Mutating a nanobody against ribosome-binding factor A

Target, ribosome-binding factor A from Cytophagales: MTQSKRQIKFGKQIQKDLSEIFQKDPRHFFGNSLVTVTGVEMSPDLSFAKTYLSVFPIKDAEEVFYRLDDRKSEVRKLLGNKIGKQVRIIPELAFFHDDTEERASHMDRLIDSLDIPPAEENDEDE

Starting nanobody binder: QVQLQESGGGLVQAGGSLRLSCAASGSLRYSYMAGWYRQAPGKQREFVAISINDATYYAGSVKGRFTISRDNAKNTVYLQMNSLEPEDTAVYYCNVRDWRGEYWGQGTQVTVSA

Computed backbone of the complex, before any changes:
């Protein structure tokens, strides 16, 4: 699925806002792991956001996603506090592992990758 | 790995209803996106509906007629299809994406006769 300009712009805003939220208390959200929000892809109606995270060390990824799942309502509430006056609805959040650094060693292209998620469910009718 | 099994497809007359089910098994333990896609003969697979937490999104061609829902206790995703039209004839596929990756079912045939 090709994302519209509005989806892309809002996704970048959400990425920035989530990064700021996480940076205020990274141990709470991630434990001792280093985690980066590497991308956000919005639905066309902006009602949900696919949020991609890289995790170091990569062996800790499962624990990180478990902690985030337990805290997903808190993260969305904090996001709502930051953007609630700017939007009609606060998007639902889903968190996905981005292992792009591992795949990048296989020559894959990092467009970012708004174009990398499987198109059949995520970006275009081109 | 997560395994998905669709059921509930079949033959129905135009104007009728069907409810598709997608049971997930295996190691699906975290929040996930769930959705339905369909593919008619000779066409590309197309998006139908997605559910994530409390949000849903529908393709324009099915909005108002189809409803996605899920029962997390049973790891089951549903697609209620009302006011079916011959153009809805397709193989319907369940799709789940969790933090590790993306999973597809084998599909269930829906045929809507005039």
């Amino acid at each position: 699925m090709t994302q519209s300009k509005r989806q892309i712009k809002f996704g970048k805003q959400i990425q920035k806002d989530l990064s700021e939220i996480f940076q205020k208390d990274p141990r709470h959200f991630f434990g001792n792991s280093l985690v980066t929000v590497t991308g956000v892809e919005m639905s066309p109606d902006l009602s949900f956001a696919k949020t991609y995270l890289s995790v170091f060390p990569i062996k800790d990824a499962e624990e990180v996603f478990y902690r985030l799942d337990d805290r997903k309502s808190e993260v969305r509430k904090l996001l709502g506090n930051k953007i609630g006056k700017q939007v009609r609805i606060i998007p639902e959040l889903a968190f996905f592992h981005d292992d792009t650094e591992e795949r990048a060693s296989h020559m894959d292209r990092l467009i970012d990758s708004l174009d990398i998620p499987p198109a059949e469910e995520n970006d275009e009718d081109e | 790995q997560v395994q998905l099994q669709e059921s509930g497809g079949g033959l129905v007359q135009a104007g009728g209803s069907l409810r598709l089910s997608c049971a997930a098994s295996g190691s699906l333990r975290y929040s996930y996106m769930a959705g339905w896609y369909r593919q008619a003969p000779g066409k590309q697979r197309e998006f139908v509906a997605i559910s994530i937490n409390d949000a849903t999104y529908y393709a324009g061609s099915v909005k108002g007629r189809f409803t996605i829902s899920r029962d997390n206790a049973k790891n089951t995703v549903y697609l209620q299809m009302n006011s079916l039209e011959p153009e809805d004839t397709a193989v319907y596929y369940c799709n789940v994406r969790d933090w590790r990756g993306e999973y597809w079912g084998q599909g269930t045939q829906v045929t809507v006769s005039a």

The target site spans strands (F48, K50, E92 to H97), a helical surface (A61, E62, F65, Y66, D69, D70, K72) and loop residues D45 and S47. Residues are numbered sequentially along each chain, not by an antibody scheme. All structures and outcomes here are computed, and none is an experimental measurement.

Each trial mutates the binding loops (CDRs) of the baseline, the best binder so far.

1. Is Y30R/M33K/N53L bad news for predicted binding? In CDR1, Y30 contacts target E62, Y66 and D69, and M33 rests on target K50 and F96. In CDR2, N53 hydrogen-bonds to target K72, E92 and the L93 backbone. Prediction: Yes, modelled binding suffers. No reliable pose emerges, though lysine at 33 may be repelled by target K50.

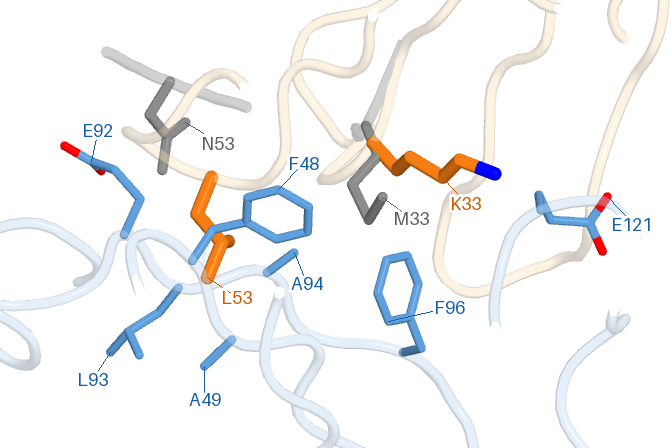
M33K/N53L overlaid on the earlier pose near target E92, L93 and F96, with old side chains gray, new ones orange and target residues blue. Each close-up shows one of several predicted models, with close polar atoms joined by dashes; the text counts only contacts that most of the models share.

2. How does S31I/Y57K/R97E change predicted affinity? S31 (CDR1) hydrogen-bonds to target D69 and K72, and Y57 (CDR2) lies against target P44, D45 and F48. R97 (CDR3) contacts target Y52 and F96, close to the like charge of target K50. Prediction: It probably leaves affinity about unchanged, so the baseline stays. The pose is too uncertain to show whether gains and losses cancel.

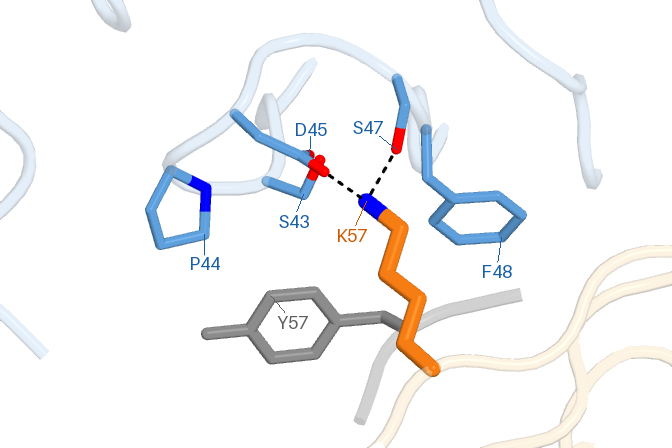
Y57K beside target P44, D45, S47 and F48.

3. Is D54Y/Y57F expected to bind more strongly than the baseline? In CDR2, D54 grazes target E92, while Y57 meets target P44, D45 and F48. Prediction: No, more weakly. The binder gives up a charge and a hydroxyl, but without a dependable pose the cause is unclear.

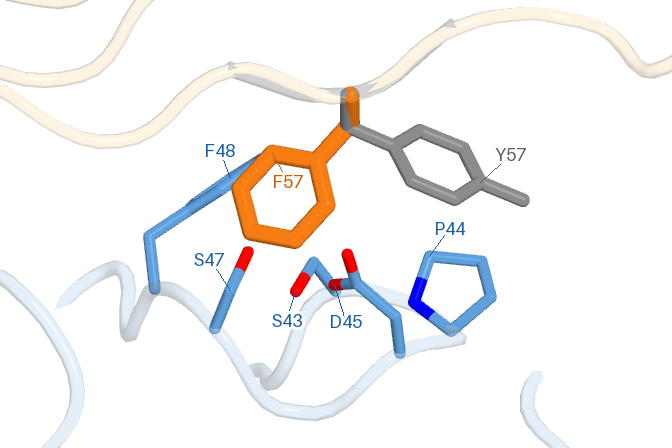
Y57F overlaid on the earlier pose near target P44, D45 and F48.

4. What does I52K/E102M do to modelled binding? I52 (CDR2) sits against target F48 and A94, while E102 (CDR3) has no lasting contact. Prediction: It impairs binding. The binder cannot be placed reliably, but a charged lysine plausibly suits that nonpolar patch poorly.

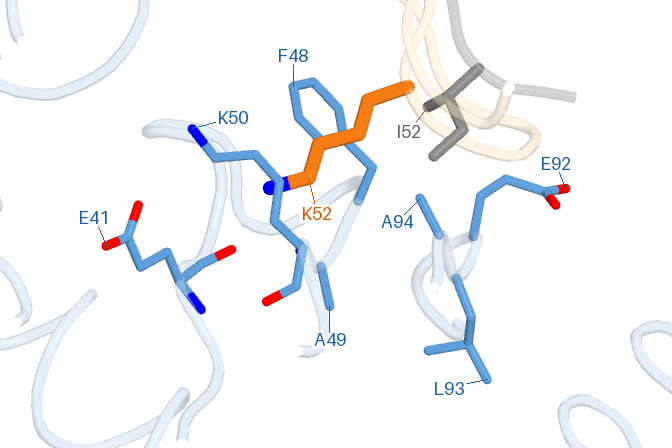
I52K overlaid on the earlier pose near target F48, K50 and A94.

5. What is the expected binding outcome of R29K/R97Y? R29 (CDR1) brushes target D69, and R97 contacts target Y52 and F96 near K50. Prediction: Probably diminished binding. The pose is unresolved, and removing the positive charge near target K50 is evidently not enough in this pairing.

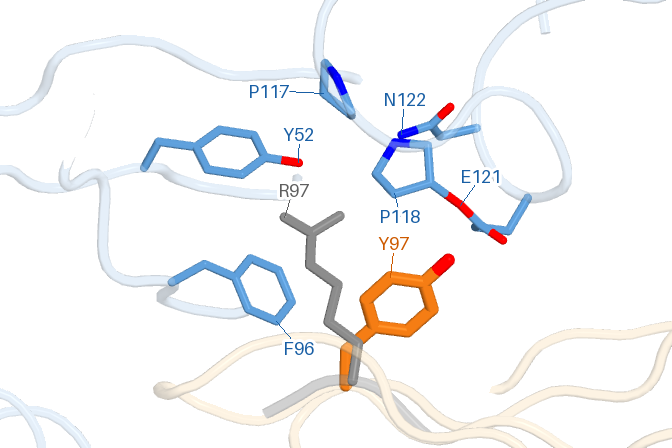
R97Y overlaid on the earlier pose near target Y52 and F96.

6. Is M33I/Y57K/R97E bad news for predicted binding? M33 touches target K50 and F96, Y57 covers target P44, D45 and F48, and R97 meets target Y52 and F96 beside K50. Prediction: No, computed binding rises greatly, and this becomes the baseline. K57 forms a salt bridge with target D45, E97 forms one with target K50 while touching F96, and I33 nestles against target K50, A94 and F96. Complementary charges probably help, yet trial 2 had both charge mutations without a gain. The difference may lie in adding M33I, avoiding S31I, or both.

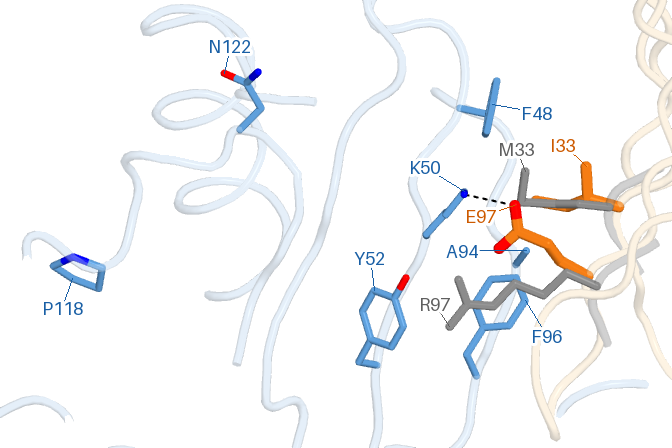
M33I/R97E beside target K50, Y52, A94 and F96.

7. How does S31D/D98F change predicted affinity? S31 hydrogen-bonds to target D69 and K72, and D98 (CDR3) skims target F96. Prediction: It probably lowers affinity sharply. No trustworthy pose results. Aspartate at 31 could repel target D69, though the bulky F98 may also contribute.

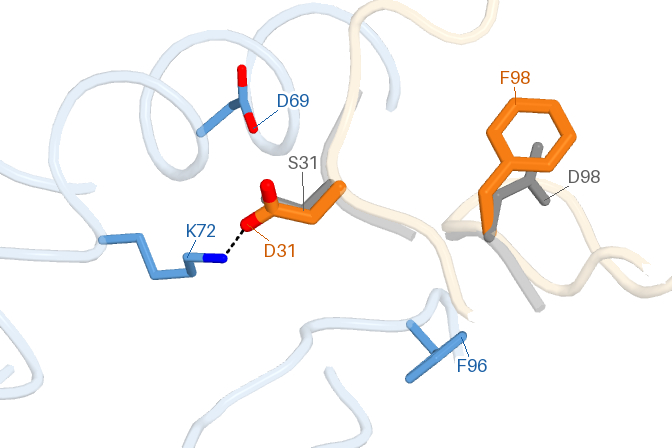
S31D/D98F with target D69, K72 and F96.

8. Is N53G/W99Y expected to bind more strongly than the baseline? N53 bonds to target K72, E92 and L93. W99 (CDR3) lies against target A61, E62, F65 and H97, sharing a backbone hydrogen bond with the last. Prediction: No, far more weakly. The pose shifts, and G53 only grazes target K72. Y99 keeps the backbone bond but loses packing against target A61 and H97, suggesting that the smaller ring fills this spot less well.

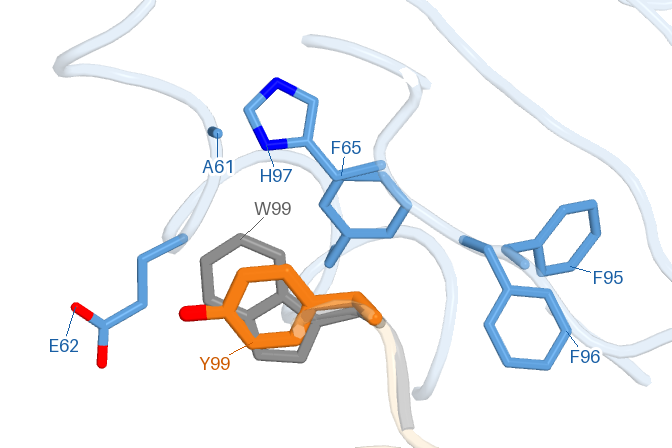
W99Y among target A61, E62, F65 and H97.

9. What does Y30L/S31L/N53Q do to modelled binding? Y30 contacts target E62 and Y66, S31 bonds to target D69 and K72, and N53 bonds to target K72, E92 and L93. Prediction: It impairs binding. In a shifted pose, L30 meets target F65, Y66 and D69, L31 has no stable partner, and Q53 moves to target F48. The lost hydrogen bonds may explain the decline.

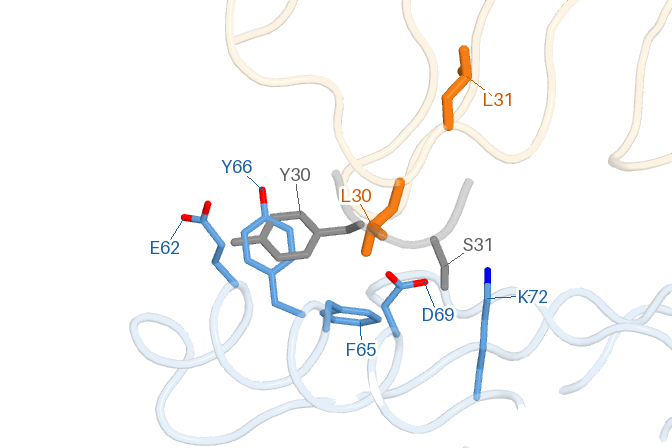
Y30L/S31L near target E62, Y66, D69 and K72.

10. What is the expected binding outcome of N53S/E97I? N53 bonds to target K72, E92 and L93, while E97 pairs with target K50 and touches F96. Prediction: Probably greatly diminished binding. The pose is uncertain, but isoleucine cannot form the salt bridge, which is a likely cost.

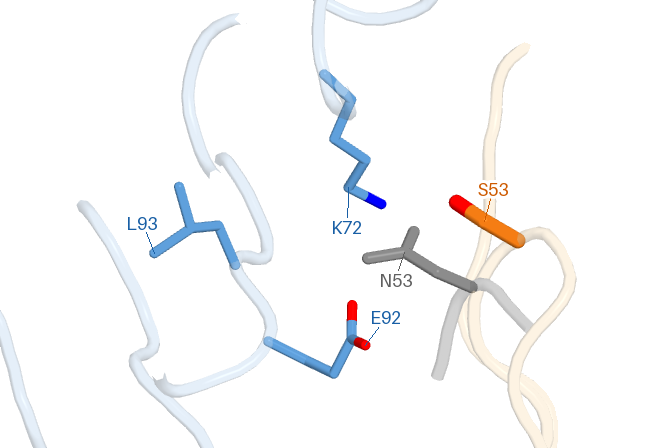
N53S beside target K72, E92 and L93.

11. Is Y32Q/I50L bad news for predicted binding? Y32 (CDR1) has no consistent contact, and I50 (CDR2) leans on target F48. Prediction: No, modelled binding rises, and both mutations join the baseline. Q32 reaches target A94 and F95 and hydrogen-bonds to the F95 backbone, while L50 stays on target F48. Elsewhere, binder R100 gains a salt bridge with target E62, and binder S31 loses its hydrogen bonds. Glutamine's amide suits an exposed strand backbone and may drive the gain, though it is not tested alone.

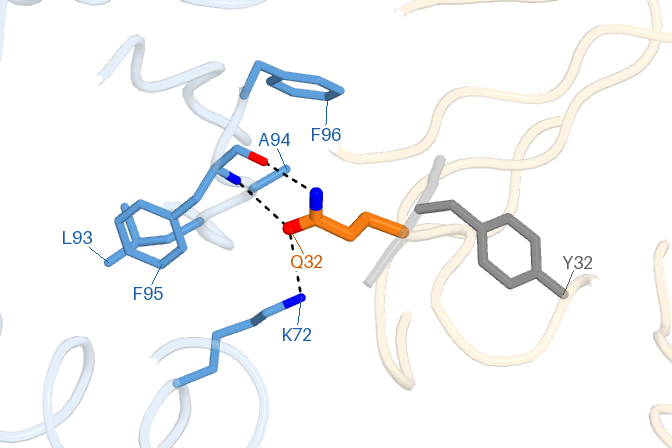
Y32Q beside target A94, F95 and F96.

12. How does Y30I/W99A change predicted affinity? Y30 rests on target Y66 and D69, and W99 on target A61, E62, F65 and H97. Prediction: It probably lowers affinity substantially. I30 makes no steady contact. A99 retains the backbone bond to target H97 but packs only against F65, so the loss of aromatic surface is the likely cause.

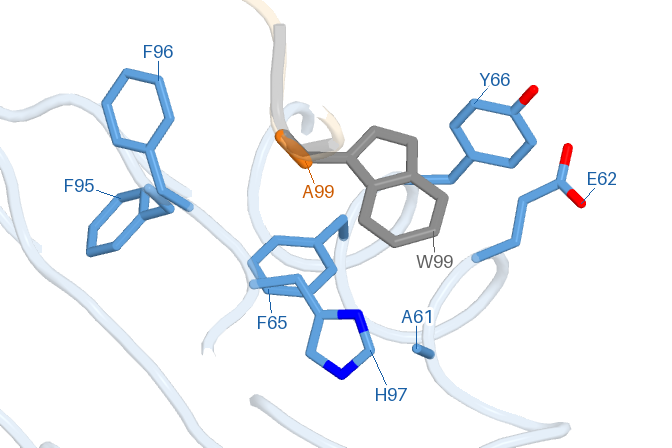
W99A among target A61, E62, F65 and H97.

13. Is Y30D/I33V/I52T expected to bind more strongly than the baseline? Y30 touches target Y66 and D69, I33 touches target A94, and I52 touches target F48 and E92. Prediction: No, far more weakly. There is no reliable pose. All three mutations remove nonpolar surface, and D30 may also repel target D69.

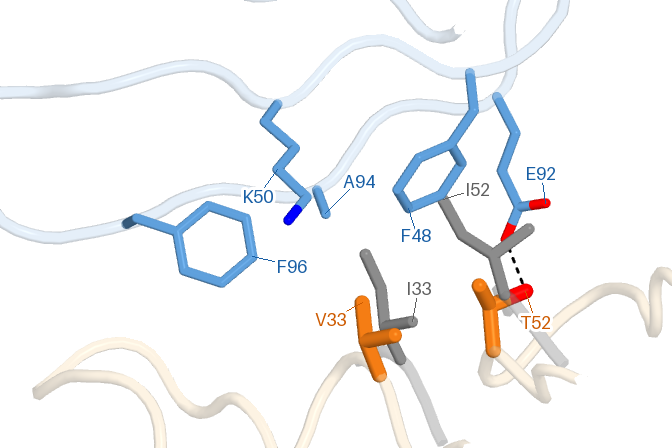
I33V/I52T near target F48, E92, A94 and F96.

14. What does S31V/N53G do to modelled binding? S31 now lacks a steady partner, while N53 still bonds to target K72, E92 and L93. Prediction: It enhances binding, and both mutations are carried forward. V31 has no stable contact and G53 merely brushes target E92, so their own contacts do not explain the gain. The loops may settle differently, since Y30 gains a hydrogen bond to target D70, and Q32 gains one to target D69 along with packing against F96. This also points to W99Y as the liability in trial 8, although that baseline differed.

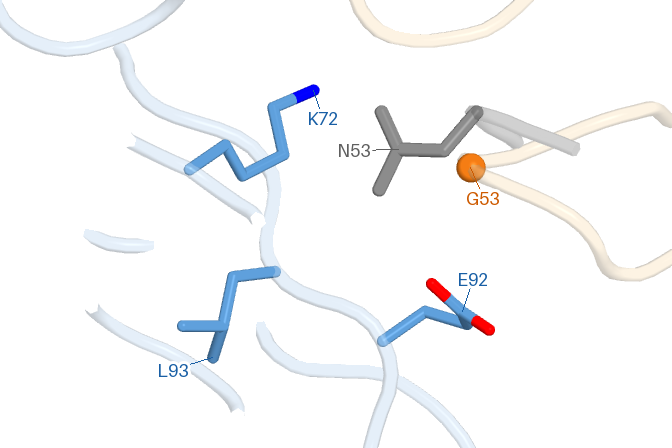
N53G beside target K72, E92 and L93.

15. What is the expected binding outcome of R29W/D54R/W99L? R29 forms a salt bridge with target D70, D54 grazes target E92, and W99 spans target A61, E62, F65 and H97. Prediction: Probably much diminished binding. The pose is unresolved, but losing the salt bridge and the large tryptophan ring are both plausible causes.

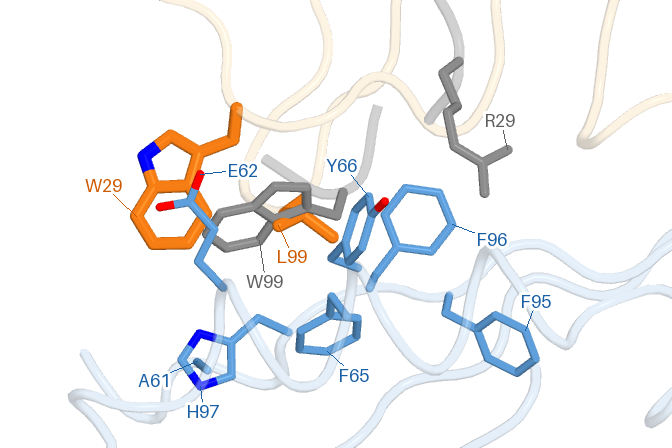
W99L/R29W with target E62, F65, Y66 and H97.

16. Is I33A/E97D bad news for predicted binding? I33 lies on target K50, A94 and F96, and E97 pairs with target K50 and touches F96. Prediction: Yes, computed binding suffers badly. No dependable pose is found. Both side chains shorten, so they may fall short of the target strands even though the negative charge remains.

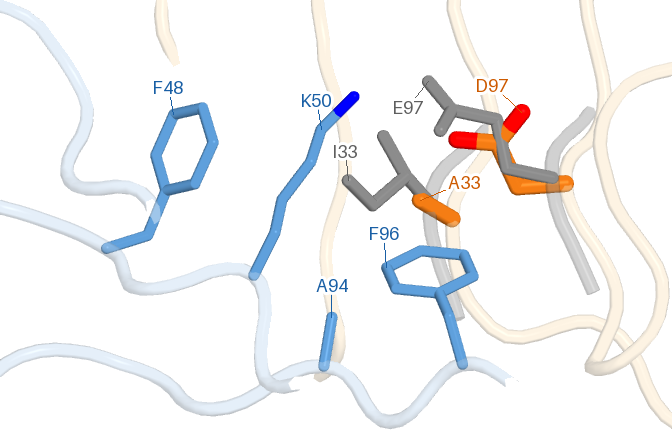
I33A/E97D overlaid on the earlier pose near target K50, A94 and F96.

17. How does I33K/G53Y change predicted affinity? I33 contacts target K50, A94 and F96, and G53 skims target E92. Prediction: It probably lowers affinity steeply. The placement is uncertain. As in trial 1, lysine may repel target K50, and tyrosine may crowd the space around position 53.

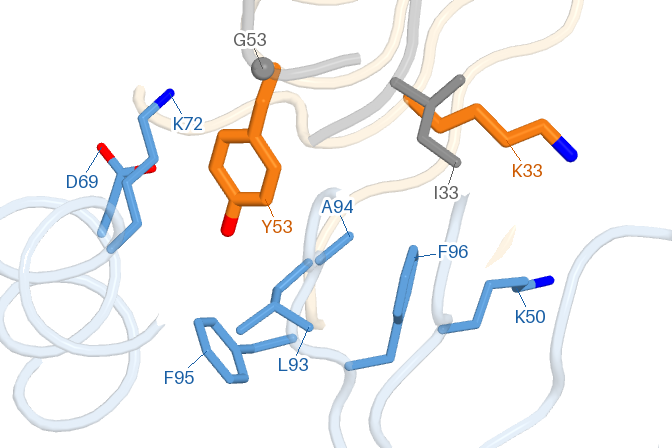
I33K/G53Y near target K50, K72, A94 and F96.

18. Is L50T/W99F expected to bind more strongly than the baseline? L50 rests on target F48, and W99 on target A61, E62, F65 and H97. Prediction: No, more weakly. T50 scarcely reaches target F48, and F99 stops packing against target H97 but keeps the other contacts. That partial fit may explain why the drop is milder than in other trials replacing W99.

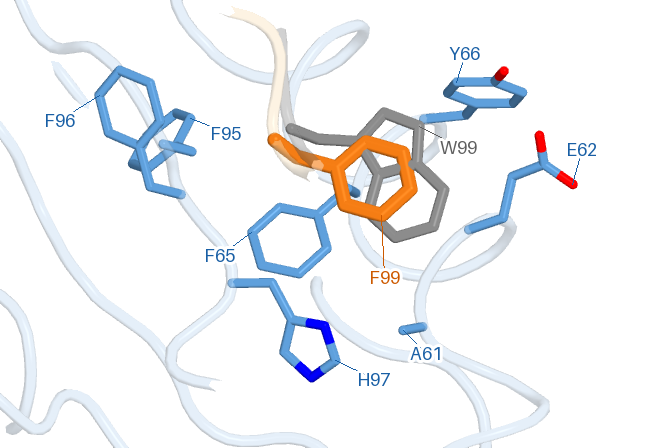
W99F near target A61, F65 and H97, with the old binder overlaid on the new pose.

19. What does D54G/A55E/R100Y do to modelled binding? In CDR2, D54 brushes target E92 and A55 sits against it, while R100 (CDR3) forms a salt bridge with target E62. Prediction: It impairs binding severely. G54 has no lasting contact, E55 puts a negative charge beside target E92, and Y100 trades the salt bridge for packing against target H97. Binder R29 and Y30 also lose their bonds to target D70. Poorer charge matching is a likely reason.

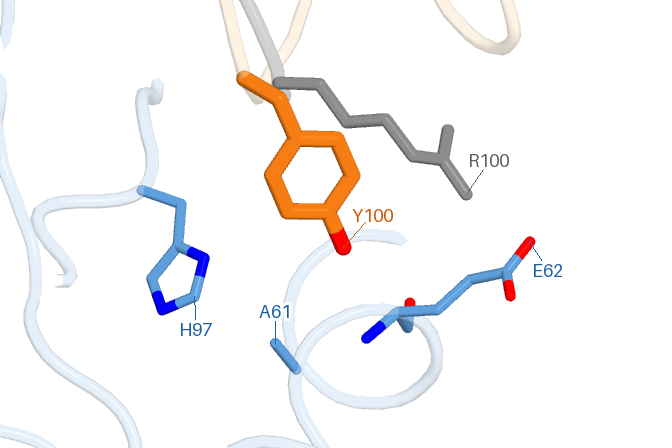
R100Y near target A61, E62 and H97.

The best design comes from trial 14 and carries S31V/Y32Q/M33I/I50L/N53G/Y57K/R97E. It is predicted to bind far better than the starting nanobody, with a confidently modelled interface.

Final sequence: QVQLQESGGGLVQAGGSLRLSCAASGSLRYVQIAGWYRQAPGKQREFVALSIGDATKYAGSVKGRFTISRDNAKNTVYLQMNSLEPEDTAVYYCNVEDWRGEYWGQGTQVTVSA

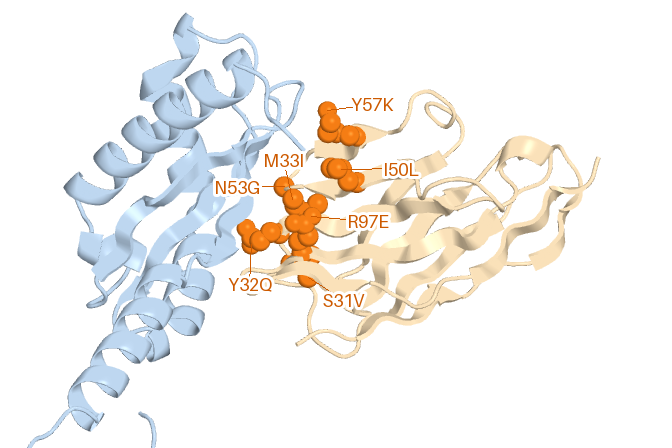
The final complex, with the target pale blue, the binder pale orange and side chains that differ from the start as orange spheres.

For this target, the predictions favor a nonpolar center flanked by matched charges. Binder I33, L50 and I52 supply sizeable aliphatic side chains over target F48, A94 and F96. Binder W99 covers target A61, E62, F65 and H97, and binder Y30 lies on target Y66. Salt bridges join binder E97, K57, R100 and R29 to target K50, D45, E62 and D70, respectively. Binder Q32 offers an amide to the target F95 backbone, and with it in place, valine at 31 and glycine at 53 are favored as a pair.

The predictions disfavor smaller residues at binder position 99, lysine at 33 or 52, shrinking the aliphatic center, losing glutamate at 97, and placing acids beside target D69 or E92. Because every trial combines mutations, these preferences for single positions remain inferences.